# Side-chain choices in a minibinder against a transglycosylase SLT domain protein

The target was a transglycosylase SLT domain-containing protein from Pseudomonadota, possibly a single domain of it. Its site combined aromatic and aliphatic side chains on helices with a histidine-bearing loop.

Target sequence: MGLDPHQLREFVIRPSLQRLDLWSKAAEELIVGTGIQESGLRHLHQIGSGPALGLWQMEPKTHTDIWENFLHFRTKLSLKVLGPYTKPDHTRLVWDLAYSCSMCRIHYLRCPESLPPAGDIEGQANFWKKHYNTPLGAGTPGQYIDNWQRSIGK

Starting binder, 83 residues: SKKERIQIMIDATEEMIAEILEKYQKVYEEREKVAQKLKESGTTDPEDPNQIKYGKLSRKLDDLASDIARLQLKLIRLERELQ

Predicted starting complex, target first:
């Protein structure tokens, strides 16, 4: 049984993104949609033996790259993301919901393209496919839209 | 008082999260050691004892992480009630 996407949005995603000064309705929709697609808001480790972690299924290598090549150079944002801790720890992607959604948001922040507008679920699905799942990933924009409708569209 | 009862629940929830997190970290470290053995051996045999152990530890990590996630959501809701 997965987490309720409405509670996750209200209690975790929105406050986390607001704390980072990275909230918009478009960003919130993309982050919850990404979580629904990547894990069904249910599994916290990749099915099978793959390395992806948490509701947003970020790989440790991606986590390291974000820290070394993006966050390291942005002291104020880094301190907000670290919170009470002193160094990056990719296991937080699994057990720290606020950290995990924040890292997902930051992954999208690295993209030069503007986020699709709020309500544009098809645009968000294509954005996720291009920038998060990538062409080599197994997921499709159609799956993203279907999963969104089954979870949020109720 | 109601606020005192909510604070007691917050404290209990934080303690539960900390205990489960400690178990999670120990199991995660054990699984990483098994992952290293699999990498060094190069095996793809699904019946290899280390492949089986990796799967068992992965399922335990999922159970622990799921418990932590539910408790974190509970904690956040309780903290909002105090505001």
């Amino acid at each position: 049984m997965g987490l309720d996407p409405h509670q996750l949005r209200e209690f975790v995603i929105r406050p986390s993104l607001q704390r980072l000064d990275l909230w918009s309705k478009a960003a919130e929709e993309l982050i919850v949609g990404t979580g629904i697609q990547e894990s069904g808001l249910r599994h916290l480790h990749q099915i099978g033996s793959g390395p992806a972690l948490g509701l947003w299924q970020m790989e440790p290598k991606t986590h390291t790259d974000i820290w070394e090549n993006f966050l390291h150079f942005r002291t104020k944002l880094s301190l907000k993301v670290l919170g009470p801790y002193t160094k990056p720890d990719h296991t937080r992607l699994v057990w720290d919901l606020a950290y995990s959604c924040s890292m997902c948001r930051i992954h999208y922040l690295r993209c030069p393209e503007s986020l699709p507008p709020a309500g544009d679920i098809e645009g968000q699905a294509n954005f996720w496919k291009k920038h998060y799942n990538t062409p080599l990933g197994a997921g499709t924009p159609g799956q993203y839209i279907d999963n969104w409708q089954r979870s949020i569209g109720k | 008082s109601k606020k005192e009862r909510i604070q007691i629940m917050i404290d209990a929830t934080e303690e539960m999260i900390a205990e489960i997190l400690e178990k999670y970290q120990k199991v995660y470290e054990e699984r990483e050691k098994v992952a290293q053995k699999l990498k060094e051996s190069g095996t793809t045999d699904p019946e290899d004892p280390n492949q089986i152990k990796y799967g068992k530890l992965s399922r335990k990590l999922d159970d622990l992480a799921s418990d932590i996630a539910r408790l974190q959501l509970k904690l956040i809701r309780l903290e909002r009630e105090l505001q």

All structures and binding effects described here were model predictions, and experiments might show otherwise.

Binder helix 1 lay against target H45, H90, T91, V94 and W95, while helix 2 ran from the target's H45 loop past L97 to F11. Each design was built on and compared with the parent sequence, meaning the best design up to that point.

## 1. L61R/R80M

Binder L61 grazed target H45, while R80 formed a salt bridge and backbone hydrogen bond with target E10 and lay against F11. The predicted effect was neutral for binding. R61 hydrogen-bonded to target H45 and M80 kept only F11, so a gain may have offset a loss.

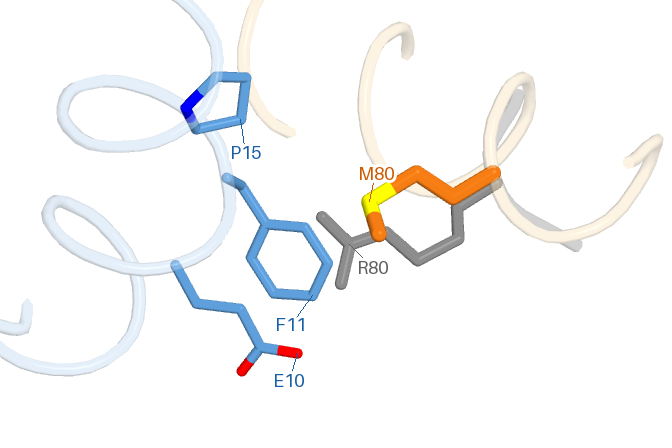
R80M is shown near target E10 and F11, with the old side chain gray, the new one orange and target residues blue. The close-ups each come from a single predicted structure, whose polar contacts are dashed; only those that persist from model to model count as bonds in the text.

## 2. S66F

Binder S66 only brushed target L44. The change made the binder bind far better in the model, and it was carried forward. F66 rested on target L3, R42, H43 and L44, and binder D62 gained a hydrogen bond to the L44 backbone. The ring probably buried surface that serine had left open.

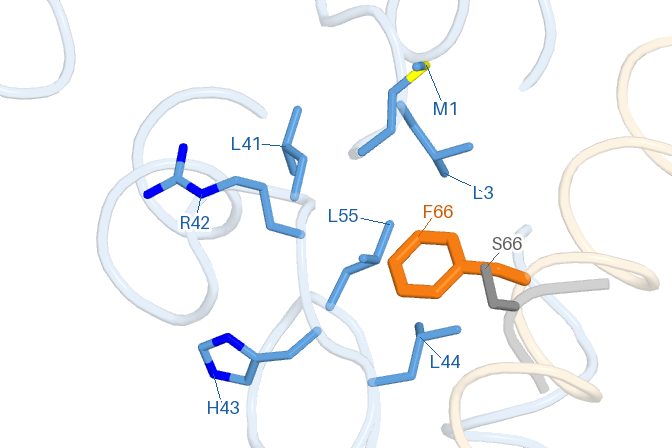
S66F is shown with target L3, R42, H43 and L44.

## 3. D62H

Binder D62 hydrogen-bonded to target H45 and the backbone of L44 and H45. Relative to the parent sequence, D62H was predicted to bind worse. H62 bonded to the target's R42 backbone and leaned on H43 and L44, which apparently did not compensate for the lost bonds.

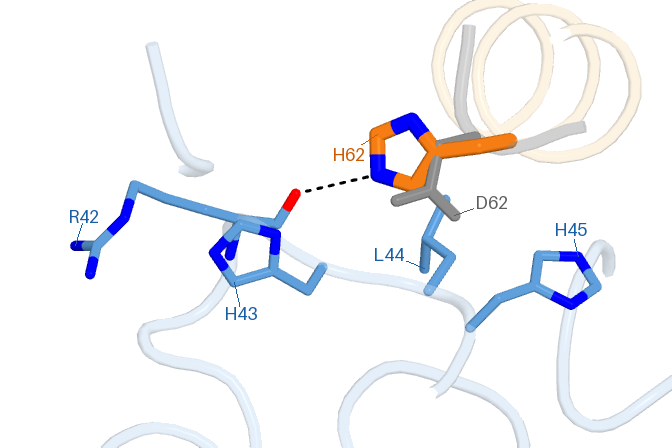
D62H is shown beside target residues R42 to H45.

## 4. R77I/R80H

Both binder arginines touched target F11; R77 also hydrogen-bonded to target Q7, and R80 paired with E10. Carrying both changes, the binder was predicted to be stronger and became the parent sequence. Both new residues met target F11, and I77 also touched Q7. Less charged neighbors may have suited that aromatic ring, though neither change was tested alone.

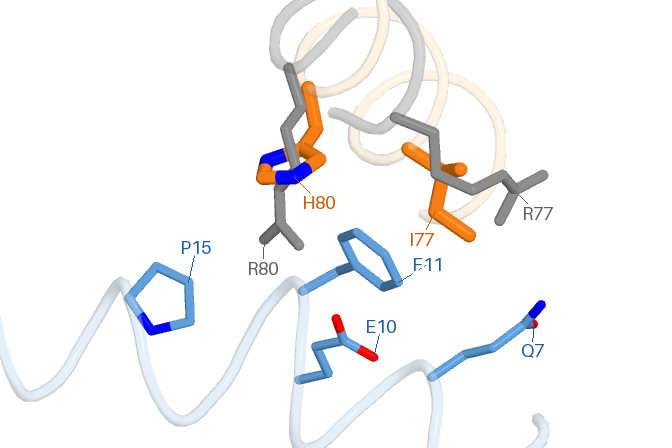
R77I and R80H are shown with target Q7, E10 and F11.

## 5. R70K/I76G

Binder R70 skimmed target L3, and I76 rested on target F11. The pair was predicted to strengthen binding and was kept. K70 and G76 made only faint contact, but binder Y24 and Y28 regained target W95 and T91, respectively. The binder may have settled differently, since the local contacts did not explain the gain.

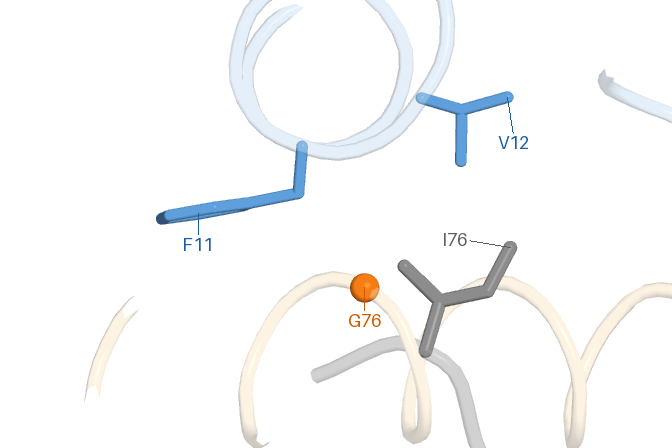
I76G is shown near target F11 and V12.

## 6. G55R

Binder G55 had no stable contact with the target. The computed effect on binding was neutral. Arginine found no partner either, suggesting that this position lay outside the interface.

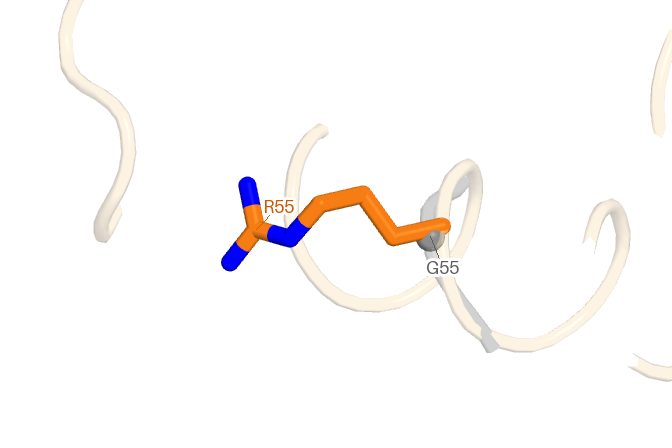
G55R is shown with no target residue close enough to draw.

## 7. F66M

Binder F66 covered target G2, L3, R42 and L44. With methionine, the modelled binder bound no differently. M66 retained target R42 and L44, so an aromatic ring seemed dispensable here.

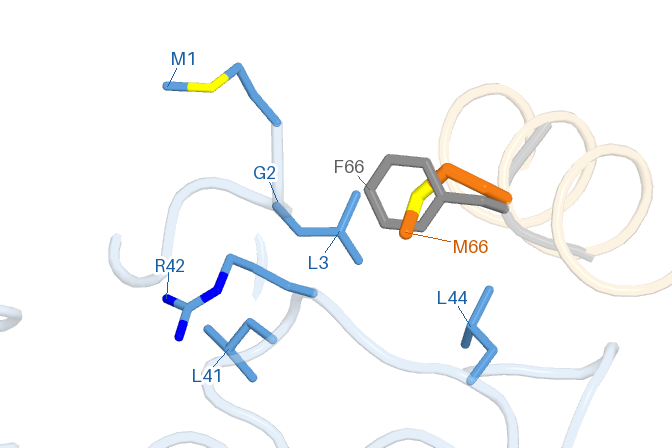
F66M is shown with target G2, L3, R42 and L44.

## 8. Y24Q/G76F

Binder Y24 lay against target V94 and W95, while G76 scarcely reached target F11. This design was predicted to bind worse than the parent sequence. F76 engaged target F11, V12 and A98, but Q24 only grazed V94. Either losing the tyrosine's packing or restoring bulk at position 76 could have been responsible.

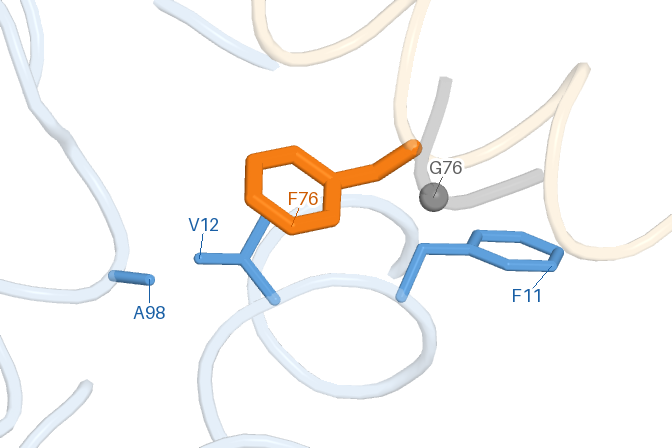
G76F is shown with target F11, V12 and A98.

## 9. L61E

Binder L61 had no persistent target contact in this parent sequence. Carrying L61E, the binder was expected to be neither stronger nor weaker. E61 just reached target H45, consistent with a tolerant position at the rim.

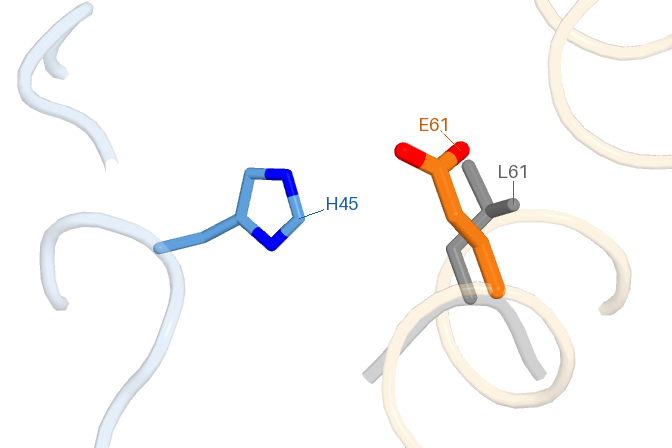
L61E is shown beside target H45.

## 10. D62S/F66S

Binder D62 hydrogen-bonded to target H45, and F66 covered target G2, L3, R42 and L44. The pair was predicted to strengthen binding and entered the parent sequence. S66 gave up the ring's packing, but S62 bonded to the target's L44 backbone, and binder Y28 regained its bond to target H90. Since phenylalanine had earlier beaten serine, the best choice at position 66 probably depended on the surrounding sequence.

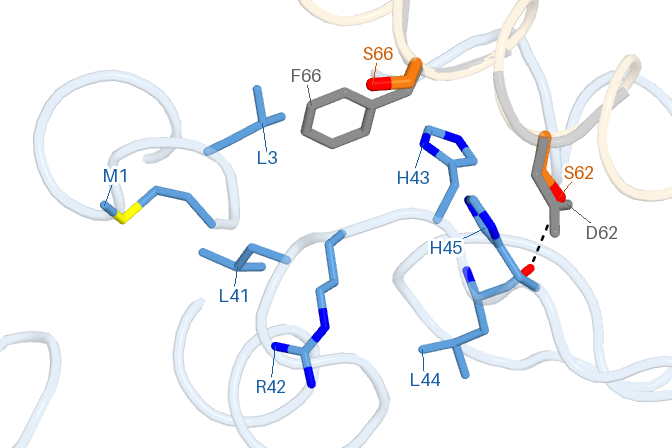
D62S and F66S are shown with target L3 and residues R42 to H45.

## 11. A69F

Binder A69 sat against target L97. The predicted effect was unfavorable for binding. F69 additionally reached target L3, H43, L55, V94 and W95, yet binder Y28 and S62 lost their hydrogen bonds. The ring probably wedged the binder out of its fit.

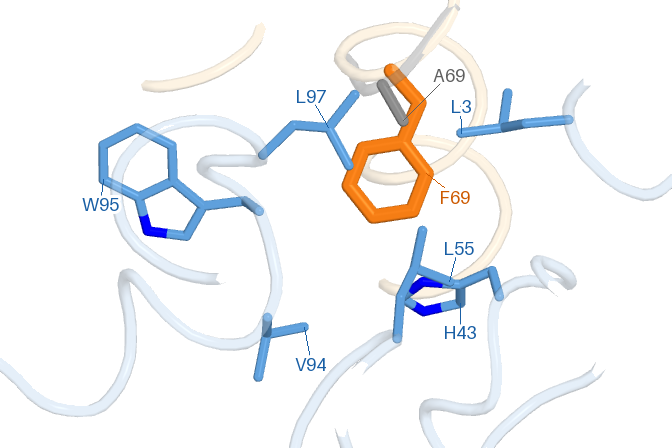
A69F is shown among target L3, H43, L55, V94, W95 and L97.

## 12. A65L/I77Y

Binder A65 touched target H43 and V94, and I77 touched target F11. These changes made the modelled binder bind worse. L65 added target W95 and Y77 kept F11, but binder Y24 lost W95 and Y28 lost target H90 and T91. Bulk at position 65 may have displaced helix 1, although its effect was not isolated.

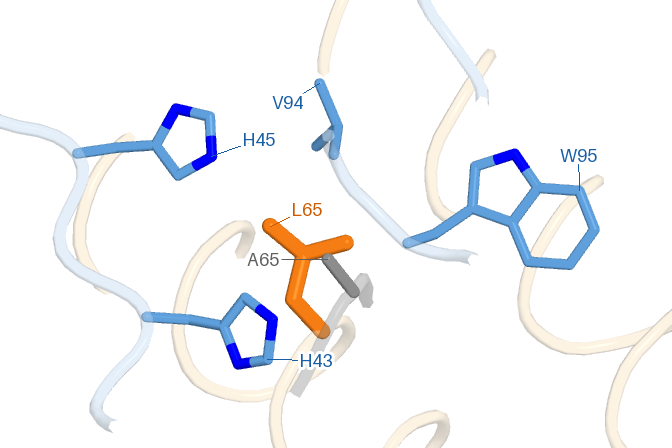
A65L is shown with target H43, V94 and W95.

## 13. A65N

The methyl group of binder A65 nestled against target H43 and V94. Relative to the parent sequence, A65N was predicted to bind far worse. N65 hardly touched either residue, and the hydrogen bonds from binder Y28 and S62 disappeared. A larger, polar side chain probably fitted this tight spot poorly.

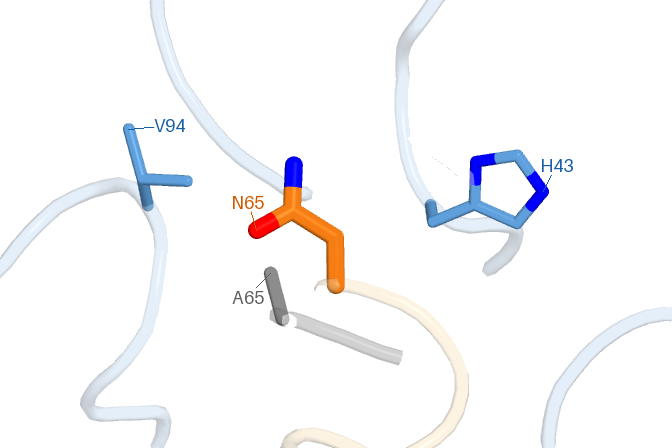
A65N is shown beside target H43 and V94.

## 14. R59E

Binder R59 made glancing contact with target I47. Carrying R59E, the binder was predicted to match the parent sequence. E59 leaned on target H45, and charge seemed to matter little at this edge.

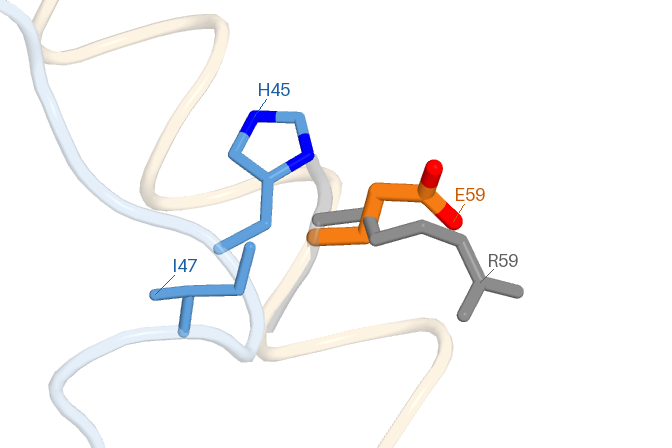
R59E is shown with target H45 and I47.

## 15. S62K/I77V

Binder S62 bonded to the target's L44 backbone and touched H45, while I77 met target F11. The pair was predicted to leave binding unchanged. K62 lay along target H43, L44 and H45, perhaps replacing the hydrogen bond with packing, and V77 still reached F11.

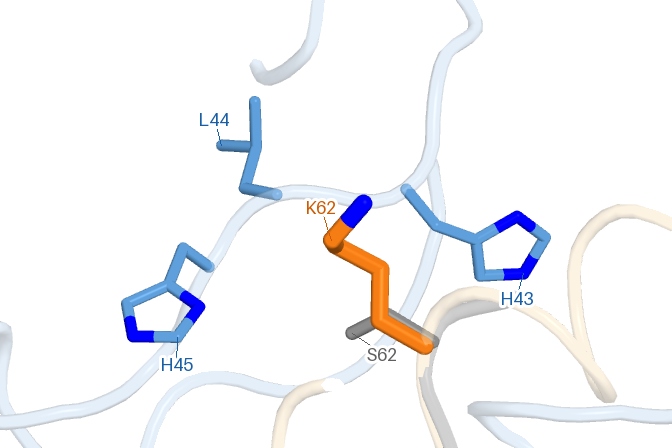
S62K is shown with target H43, L44 and H45.

## 16. D63E/L73E

Binder D63 brushed target H45, and L73 rested on target Q7. The predicted effect was strongly unfavorable for binding. The complex could not be modelled reliably, so the new contacts were unknown. One possible cause was placing a charge near the target's nonpolar L8 and F11, though D63E could not be excluded.

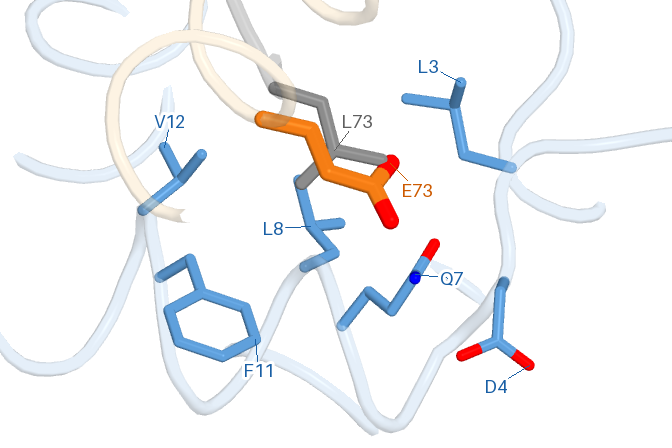
L73E is shown overlaid on the earlier design's pose, near target Q7, L8 and F11.

## 17. Y28M/Q72M

Binder Y28 hydrogen-bonded to target H90 and touched T91, while Q72 bonded to the target backbone at W95 and L97. The changes made the binder bind far worse in the model. M28 had no lasting contact, and M72 merely lay against target D96 and L97. Losing the hydrogen bonds was the likely cause, but the two contributions could not be separated.

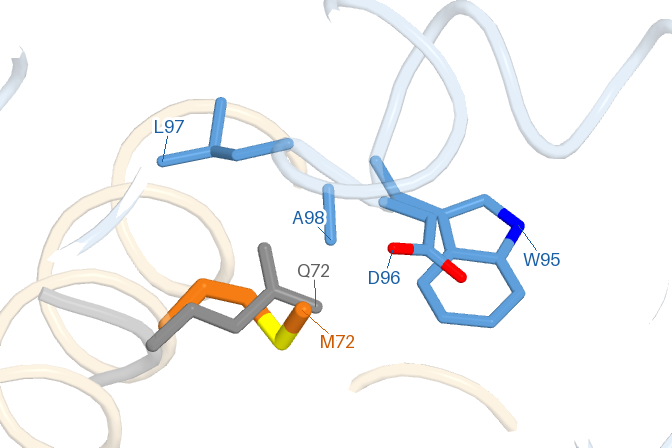
Q72M is shown with target W95, D96 and L97.

## What the predictions favored

The best design carried D62S/R70K/I76G/R77I/R80H, with position 66 back at serine. It was predicted to bind far better than the start, through a confidently modelled interface.

Final sequence: SKKERIQIMIDATEEMIAEILEKYQKVYEEREKVAQKLKESGTTDPEDPNQIKYGKLSRKLSDLASDIAKLQLKLGILEHELQ

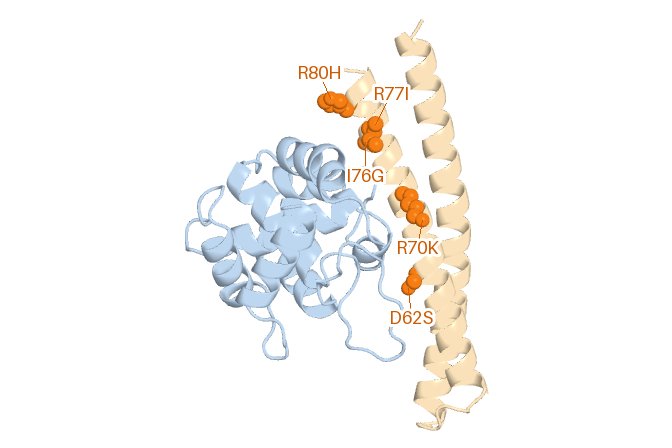
The final complex is shown with the target pale blue, the binder pale orange and side chains differing from the start as orange spheres.

The predictions favored a nonpolar center, with binder L21, Y24 and I68 around target W95, and small alanines at 65 and 69 facing target V94 and L97. Around it, they favored hydrogen bonds from binder Y28 to target H90, from Q72 to the target's W95 and L97 backbone, and from S62 to its L44 backbone. Near target Q7 and F11, they favored binder L73, a small residue at 76, isoleucine or valine at 77, and histidine at 80, although these preferences came from paired changes.

Binder positions 55, 59 and 61 tolerated substitution, while position 66 depended on context. The predictions argued against enlarging 65 or 69, against histidine at 62, and against designs that charged position 73 or replaced Y24, Y28 or Q72. Extra contacts at one position did not pay when established ones were lost elsewhere.